The target is a DUF982 domain-containing protein from Alphaproteobacteria.

Target sequence: MKSKLWNSPIRIENPETGMVRTVKTVREAKTVLDRFWPDYHGSQHHLAEQVCDEALKGKSRPSEARRAFIAAAVEAHFHIH

Starting nanobody, numbered sequentially along the chain: QVQLVESGGGLVQAGGSLRLSCAASGFTSNVRAMRWYRQAPGKEREWVAAIKVKGGETYYADSVKGRFTISRDNAKNTVYLQMNSLKPEDTAVYYCNVATKIGKGSYSNYWGQGTQVTVSA

Folding the sequences together gives this model.
Amino acid sequence: MKSKLWNSPIRIENPETGMVRTVKTVREAKTVLDRFWPDYHGSQHHLAEQVCDEALKGKSRPSEARRAFIAAAVEAHFHIH
Amino acid sequence: QVQLVESGGGLVQAGGSLRLSCAASGFTSNVRAMRWYRQAPGKEREWVAAIKVKGGETYYADSVKGRFTISRDNAKNTVYLQMNSLKPEDTAVYYCNVATKIGKGSYSNYWGQGTQVTVSA
């Protein structure tokens, strides 16, 4: 089982590329933040990277990483289901 | 002022190939990505592929990965979709789309009129 699985997956659409992804885990969220983010990296993006890294190391709860990821996606204008 | 004109659609047998083109005109230097979408009858429009203007990175839907290739001619402001190993389920109207940056994280979308692709069994 993938560690750090979220109860409720997030379906997001990148505003620059249009690419749609379903994000189910902290590791998947970290991948999106690192490799599939639009060309705008605001303060919520930086915080989400930090919180996701801490969650992957067991230093914070996966739910906190999920919340931080949503805040970053909202800041970057992803379409969220 | 802005125009997107798709071409290259048609009727092809399964296993065949088509190359779609989209000529973009009237756009400013704020174009960030060029994309292809498709819509089959009775279905929602589906994202197919994208290419970033800067760096040229390409992205594909899982259903077309390995069969379709998006590319761009910088000099002509034209985007292409090479479609190989076509299947009947690829039958759709294919739309060109351009994303222009209008602010931090904000984009405007421009759509072409579409070109029909029909893949017969």

Every structure and every verdict on binding here comes from computation, and none has been checked by experiment.

The first candidate makes two substitutions in the nanobody's CDR3, K101R and S106G. Beforehand, K101 only grazes the target's D39, and S106 has a similarly faint contact with the target's H77. Predicted affinity is higher, and this becomes the working design. The new residues themselves touch little, with R101 brushing target Y40 and H77, and G106 still at the edge of H77. Elsewhere, binder K52 gains a salt bridge to D39, R35 reaches target G18 and A99 meets target E16, while K104 leaves Y40. Glycine's backbone freedom may let the loop settle differently, but the two substitutions cannot be credited separately.

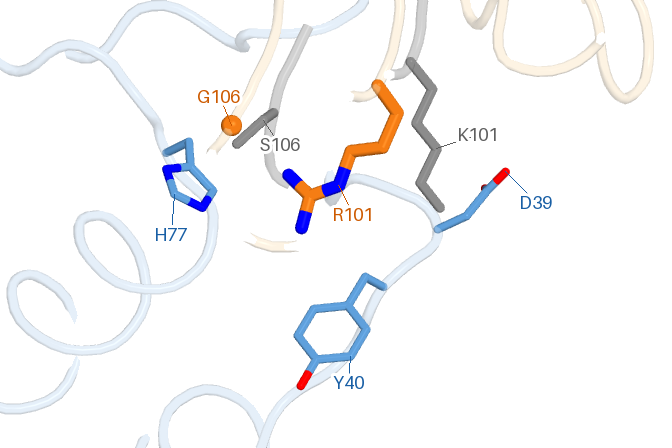
K101R and S106G near target D39, Y40 and H77, with old side chains in gray, new ones in orange and target residues in blue. Each close-up shows one of several predicted models, with close polar atoms joined by dashes; the text follows the consensus of the predictions, so the two can differ.

The next candidate carries K52Q in CDR2. In the working design, this lysine forms salt bridges with target E16 and D39 and rests against T17. The substitution is predicted to be strongly deleterious. Glutamine keeps the T17 contact and hydrogen-bonds to E16, but the salt bridges are gone, and binder Y107 loses touch with target H77. The likely cost is the removal of a positive charge from between two acidic residues, with nothing else stepping in to pair with them.

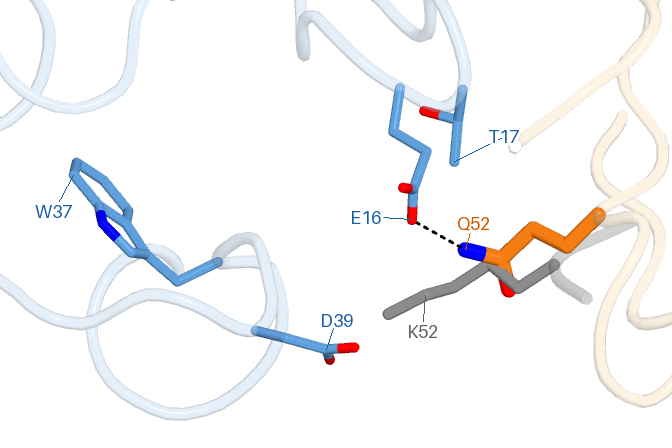
K52Q with target E16, T17, W37 and D39.

R35I in CDR1 is combined with Y107G in CDR3. R35 hydrogen-bonds to the backbone of target E16 and lies against T17 and G18, while Y107 covers target P15, E16 and H77 and also hydrogen-bonds to E16. The calculation heavily disfavors the pair. It finds no reliable binding arrangement, so there are no new contacts to read. Isoleucine has no side-chain hydrogen-bond donor and glycine has no side chain, so the binder plausibly loses two holds on the same target loop at once.

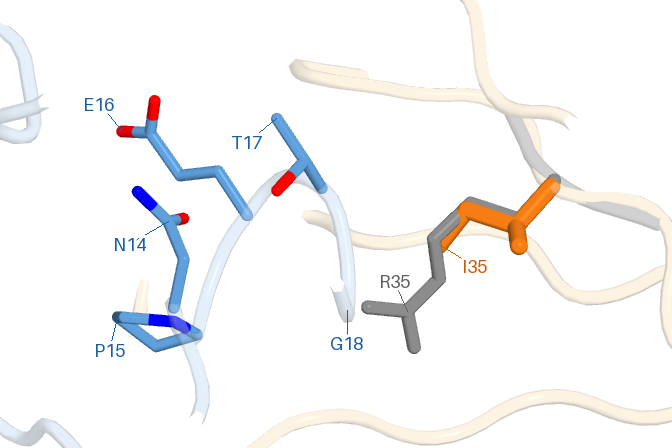
R35I, with the variant superimposed on the earlier design's pose, beside target N14, P15, E16, T17 and G18.

Another candidate changes two CDR1 arginines through R32I and R35K. R32 lies against target E16 and forms a salt bridge with it, and R35 binds the backbone of that residue while touching T17 and G18. Together they are predicted to destabilize the complex. I32 still touches E16 but cannot pair with its charge, and K35 keeps the backbone hydrogen bond and the T17 contact but no longer reaches G18. Binder G105 picks up a backbone hydrogen bond to target H77, which apparently does not compensate. Either the lost salt bridge or lysine's smaller head group could be responsible.

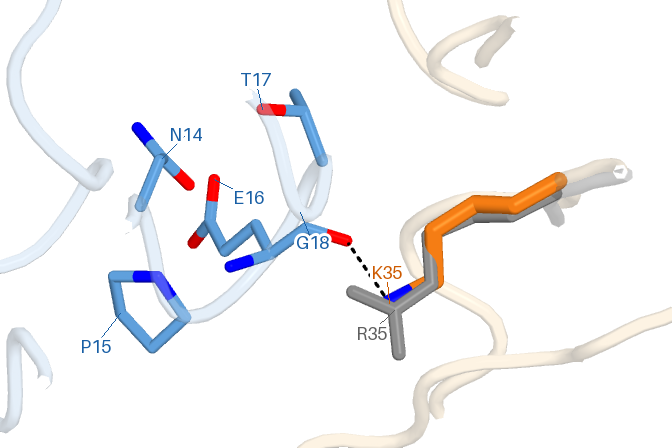
R35K beside target N14, P15, E16, T17 and G18.

K52P and G106L come next, replacing the lysine that bridges target E16 and D39 and the glycine that skims target H77. Predicted affinity is much lower. P52 retains only a trace of contact with T17 and has no charge to offer. L106 does sit against H77, and binder K104 returns to target Y40, but Y107 loses H77 and A99 loses E16. The missing salt bridges are one likely cause, and both substitutions also restrict backbones that previously had more freedom.

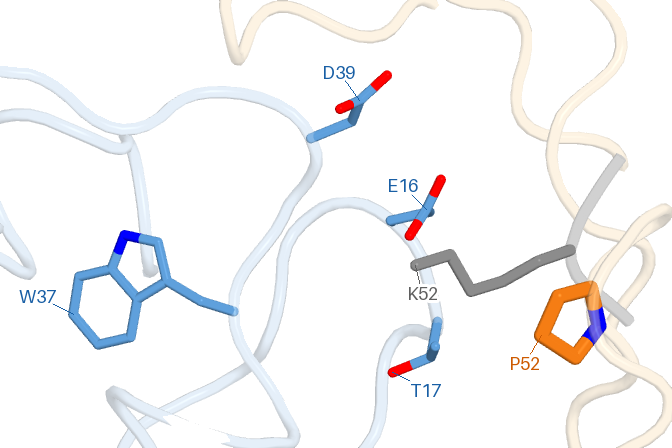
K52P with target E16, T17, W37 and D39.

The CDR1 arginines, which hold the side chain and backbone of target E16, are next replaced through R32P and R35G. This pair is predicted to be neutral, and the working design is retained. The nanobody, however, docks differently: P32 lies against target H46, L47 and Q50, and G35 makes no consistent contact. Because the comparison is between different binding modes, it does not show that the arginines are dispensable at the original site.

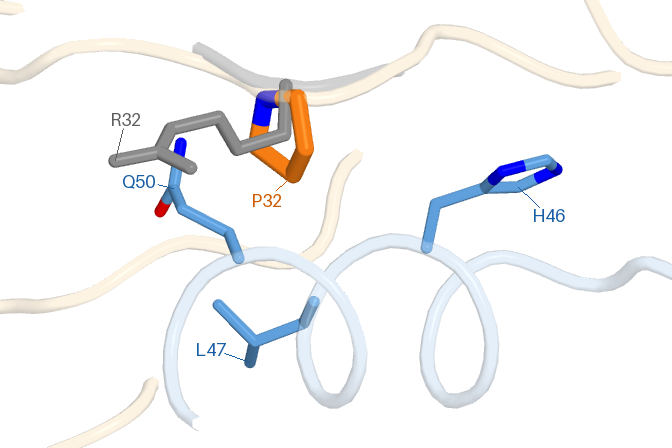
R32P by target H46, L47 and Q50, with the old binder superimposed on the new pose.

Y107L is tested alone. The CDR3 tyrosine spans target P15, E16 and H77 and donates a hydrogen bond to E16. The substitution is disfavored by the calculation. Leucine preserves the contacts with P15 and E16, but both the hydrogen bond and the reach to H77 disappear. Binder R101 forms a salt bridge with E16, while A99 loses its contact there. A hydrophobic side chain seems to do only part of this job, which also calls for tyrosine's length and polar tip.

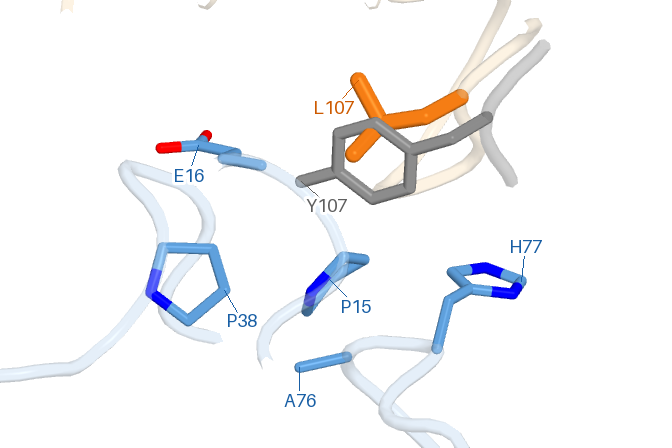
Y107L among target P15, E16, P38, A76 and H77.

K54E reverses the charge of a CDR2 residue that has only a glancing contact with target D39. The change is predicted to be damaging. E54 has no persistent contact with the target, and the effects spread: binder K52 loses its salt bridge to D39, A99 no longer touches E16, and Y107 loses its hydrogen bond to E16. Repulsion between the new carboxylate and this acidic patch is a reasonable explanation, since charge can act without close packing.

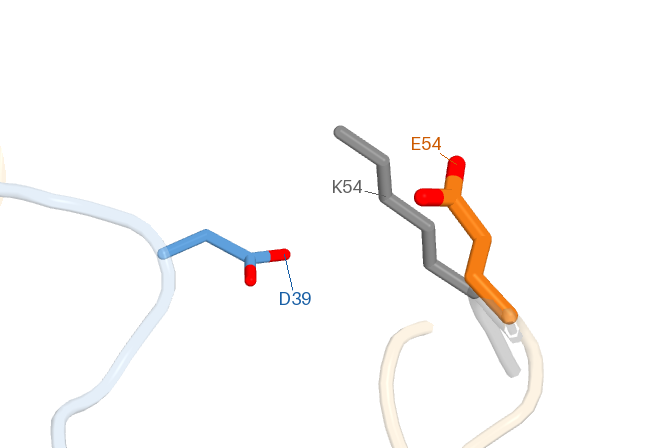
K54E and target D39.

The following candidate pairs R35Q with Y59R. R35 grips the target from the E16 backbone to G18, and Y59, in CDR2, rests on target T17, M19 and F36. The combination is predicted to destabilize the complex severely, and no trustworthy pose emerges. Glutamine is shorter than arginine and uncharged, while the arginine at 59 brings a charge to a largely nonpolar surface. Either could be harmful, and without a dependable structure their shares remain unknown.

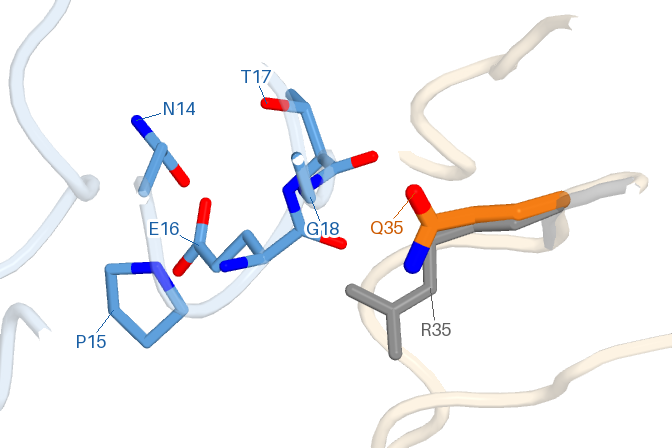
R35Q, with the variant overlaid on the earlier design's pose, beside target N14, P15, E16, T17 and G18.

A99H and G106N enlarge two small CDR3 residues, the alanine lying against target E16 and the glycine just within reach of H77. Predicted affinity is far lower. H99 looks productive locally, touching P15 and E16 and hydrogen-bonding to the P15 backbone, whereas N106 makes no lasting contact. Meanwhile, binder R32 stops packing against E16 and Y107 loses its hydrogen bond to it. The histidine may crowd better-placed neighbors, or the loop may miss its glycine.

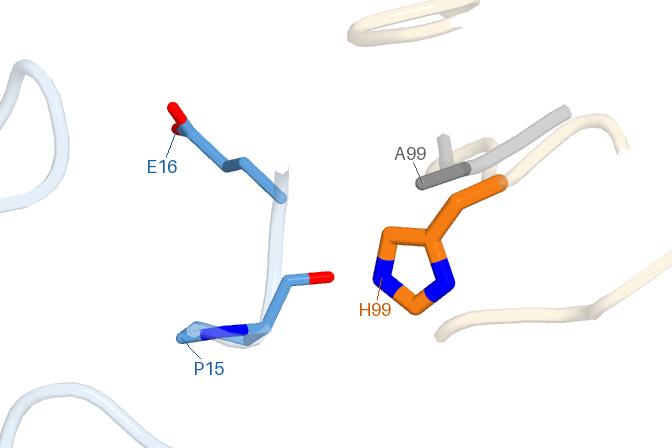
A99H with target P15 and E16.

G106M and Y107F alter adjacent CDR3 positions, where glycine skirts target H77 and tyrosine contacts P15, E16 and H77. The pair is predicted to be deleterious. F107 stays on P15 and E16 but lacks the hydroxyl for the hydrogen bond, and the H77 contact passes to M106. Binder K104 gains target Y40, while K52 loses its bridge to D39 and A99 loses E16. The result agrees with Y107L in suggesting that the hydroxyl matters, although the methionine may contribute to the loss.

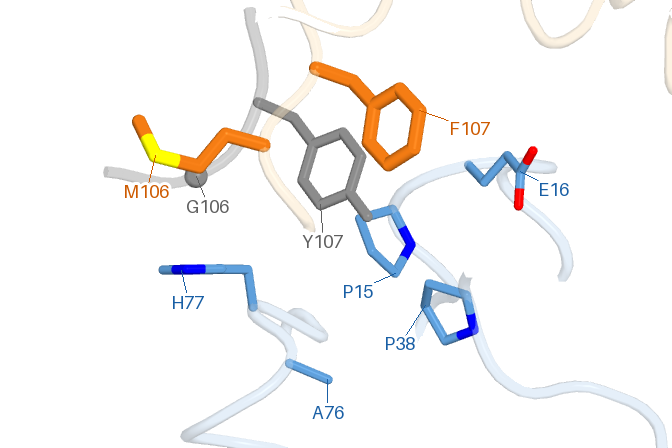
Y107F and G106M among target P15, E16, P38, A76 and H77.

A99V, on its own, adds two methyl groups to the CDR3 alanine that touches target E16. It is predicted to be beneficial, and the candidate becomes the working design, keeping K101R and S106G. V99 makes only light contact with P15 and E16, so the contacts do not explain the gain. A compact, branched side chain may steady the base of CDR3 without crowding its neighbors.

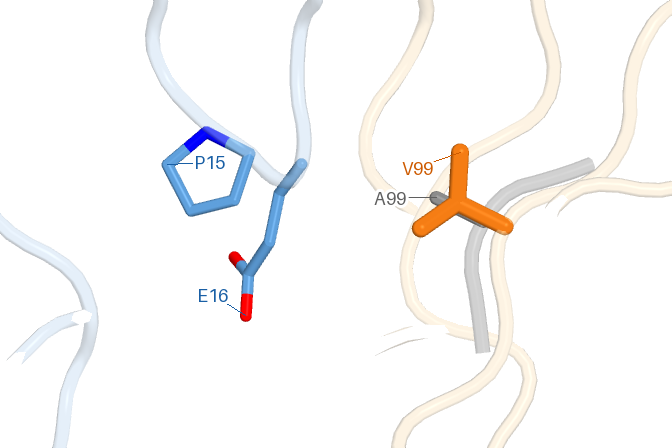
A99V with target P15 and E16.

On this background, V99L is combined with R101T. The valine lightly touches target P15 and E16, and the arginine now only brushes H77. The calculation strongly disfavors the candidate. L99 presses against E16, but binder R32 and A33 both lose their packing there, and T101 has no stable contact. Binder K104 gains target Y40 and G105 gains a backbone hydrogen bond to H77, to no net benefit. As with histidine, a larger residue at 99 may displace CDR1 from E16, though R101T could share the blame.

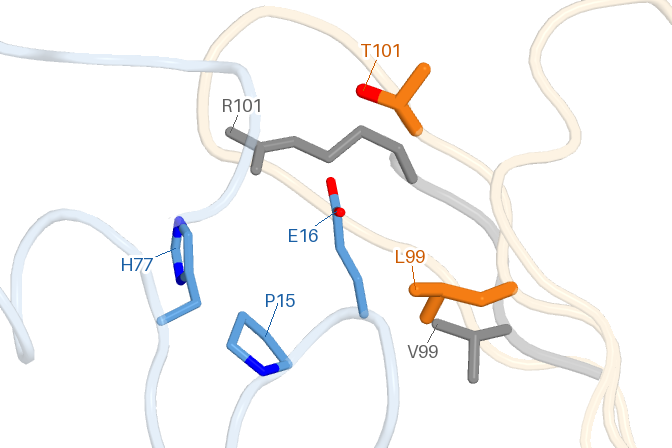
V99L and R101T with target P15, E16 and H77.

G106I changes only the CDR3 glycine at the fringe of target H77. This is predicted to be highly damaging. Isoleucine finds no regular partner on the target, binder Y107 loses H77 and A33 loses E16, although G105 gains a backbone hydrogen bond to H77. With no second substitution involved, the cost belongs to position 106. The loop probably needs glycine's small size or flexibility to place Y107, which would also fit the poor results of the candidates carrying leucine, asparagine or methionine here.

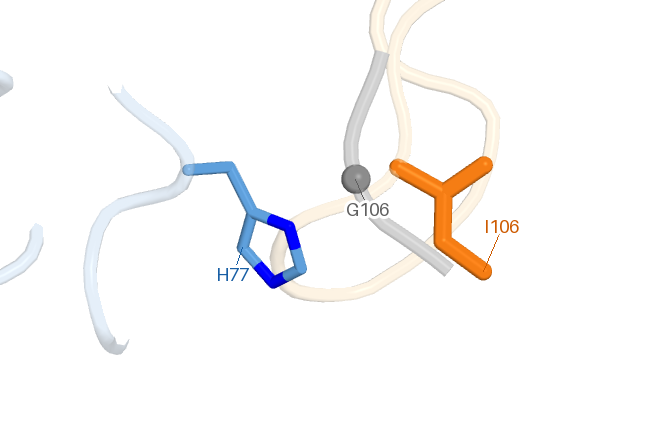
G106I and target H77.

R101G and G105T replace two CDR3 residues that each make marginal contact with target H77. Predicted affinity is essentially unchanged, and the working design stays as it is. G101 has no sustained contact, and T105 remains at the margin of H77. The backbones of binder G103 and G106 now hydrogen-bond to H77 and K104 meets target Y40, while A33 loses E16. Gains and losses appear to cancel, suggesting that this part of the loop is adaptable and that R101 is not essential in this context.

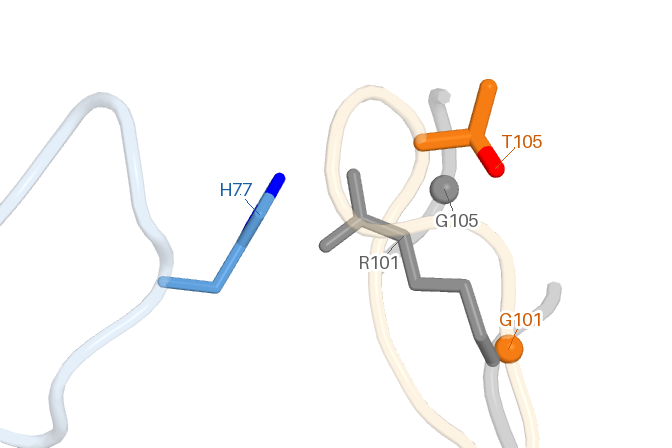
R101G and G105T near target H77.

R32Y and R35K return to CDR1, where R32 forms a salt bridge with target E16 and R35 binds the E16 backbone and touches T17 and G18. The pair is predicted to destabilize the complex greatly. Y32 lies against E16 without the ionic interaction, and K35 keeps only T17, this time losing the backbone hydrogen bond too. CDR1 thus gives up its polar hold on E16, a likely reason for the drop, though neither substitution is isolated.

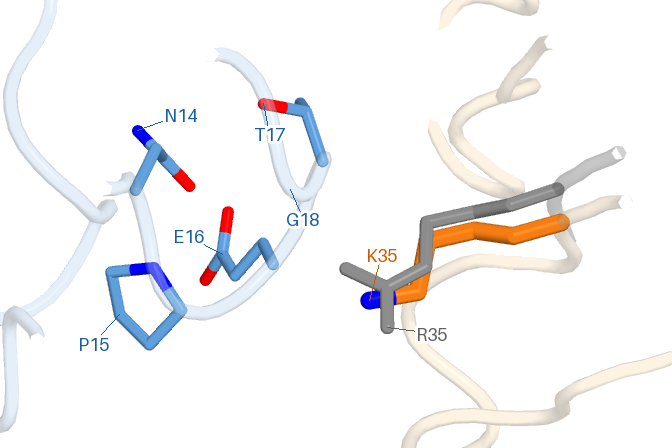
R35K alongside target N14, P15, E16, T17 and G18.

K52D is paired with G106K. In the current working design, K52 rests on target T17 without its earlier salt bridges, and G106 still skims H77. Predicted affinity is sharply lower. D52 hardly reaches T17, K106 makes no dependable contact, and binder Y107 loses H77. New contacts from binder K54 to target D39 and from the G105 backbone to H77 do not rescue the design. Aspartate probably sits poorly near the acidic E16 and D39, and losing the glycine at 106 has already been costly by itself.

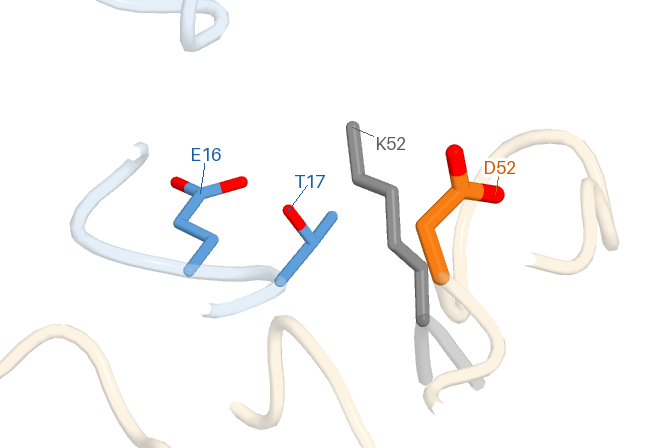
K52D with target E16 and T17.

K52L is tried with G105S, replacing the lysine that lies against target T17 and the glycine that grazes target H77. The combination is predicted to be advantageous and becomes the working design. L52 keeps the T17 contact, S105 settles against target Y40, and binder R101 forms salt bridges with both E16 and D39. Leucine plausibly suits the methyl group of T17, while R101 supplies the charge pairing that K52 once provided. That handover could explain why losing the lysine is acceptable here although K52Q was costly earlier, but neither substitution has been tested alone.

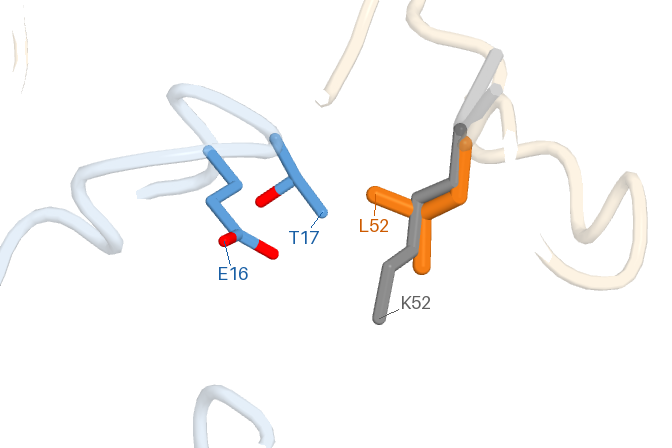
K52L with target E16 and T17.

This is the best design overall. It carries K52L, A99V, K101R, G105S and S106G, its modelled interface is confident, and its predicted affinity is much higher than that of the starting nanobody.

Final sequence: QVQLVESGGGLVQAGGSLRLSCAASGFTSNVRAMRWYRQAPGKEREWVAAILVKGGETYYADSVKGRFTISRDNAKNTVYLQMNSLKPEDTAVYYCNVVTRIGKSGYSNYWGQGTQVTVSA

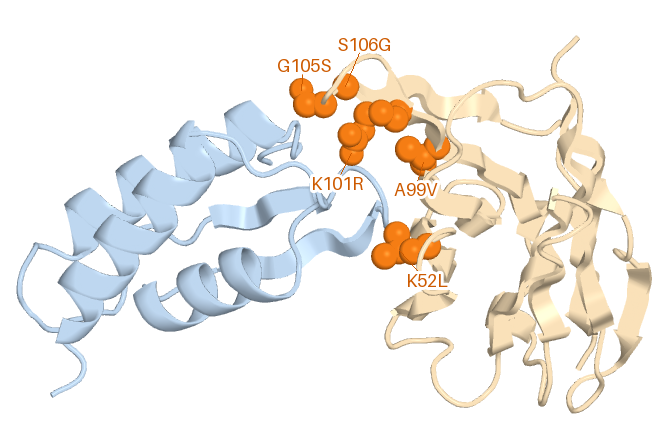
The whole final complex, with the target in pale blue, the binder in pale orange and the side chains that differ from the start as orange spheres.

The predictions favor a binder that surrounds the target's P15–T17 loop and brings positive charge to E16 and D39. In the best design, binder R32 and R101 pair with both acidic residues, R35 hydrogen-bonds to the E16 backbone, and the small A33 fits against E16. Target T17 is met by the nonpolar or aromatic side chains of binder A50, L52 and Y59, while framework W47 hydrogen-bonds to its backbone and covers G18 and M19. Of these, A33, W47 and A50 were never varied, so their importance rests on contacts alone.

In CDR3, the calculations favor tyrosine at 107, whose ring and hydroxyl together engage target P15, E16 and H77, along with glycine at 106 and the compact valine at 99. Binder K104 and S105 add contact with target Y40, and position 105 appears to accept small polar residues. The predictions argue against acidic residues at 52 or 54, bulky residues at 106 and probably at 99, replacing the CDR1 arginines while keeping this binding site, and removing a positive charge from E16 and D39 unless another takes its place. An added contact is not enough in itself, since several candidates gain one at H77 or Y40 and still have lower predicted affinity.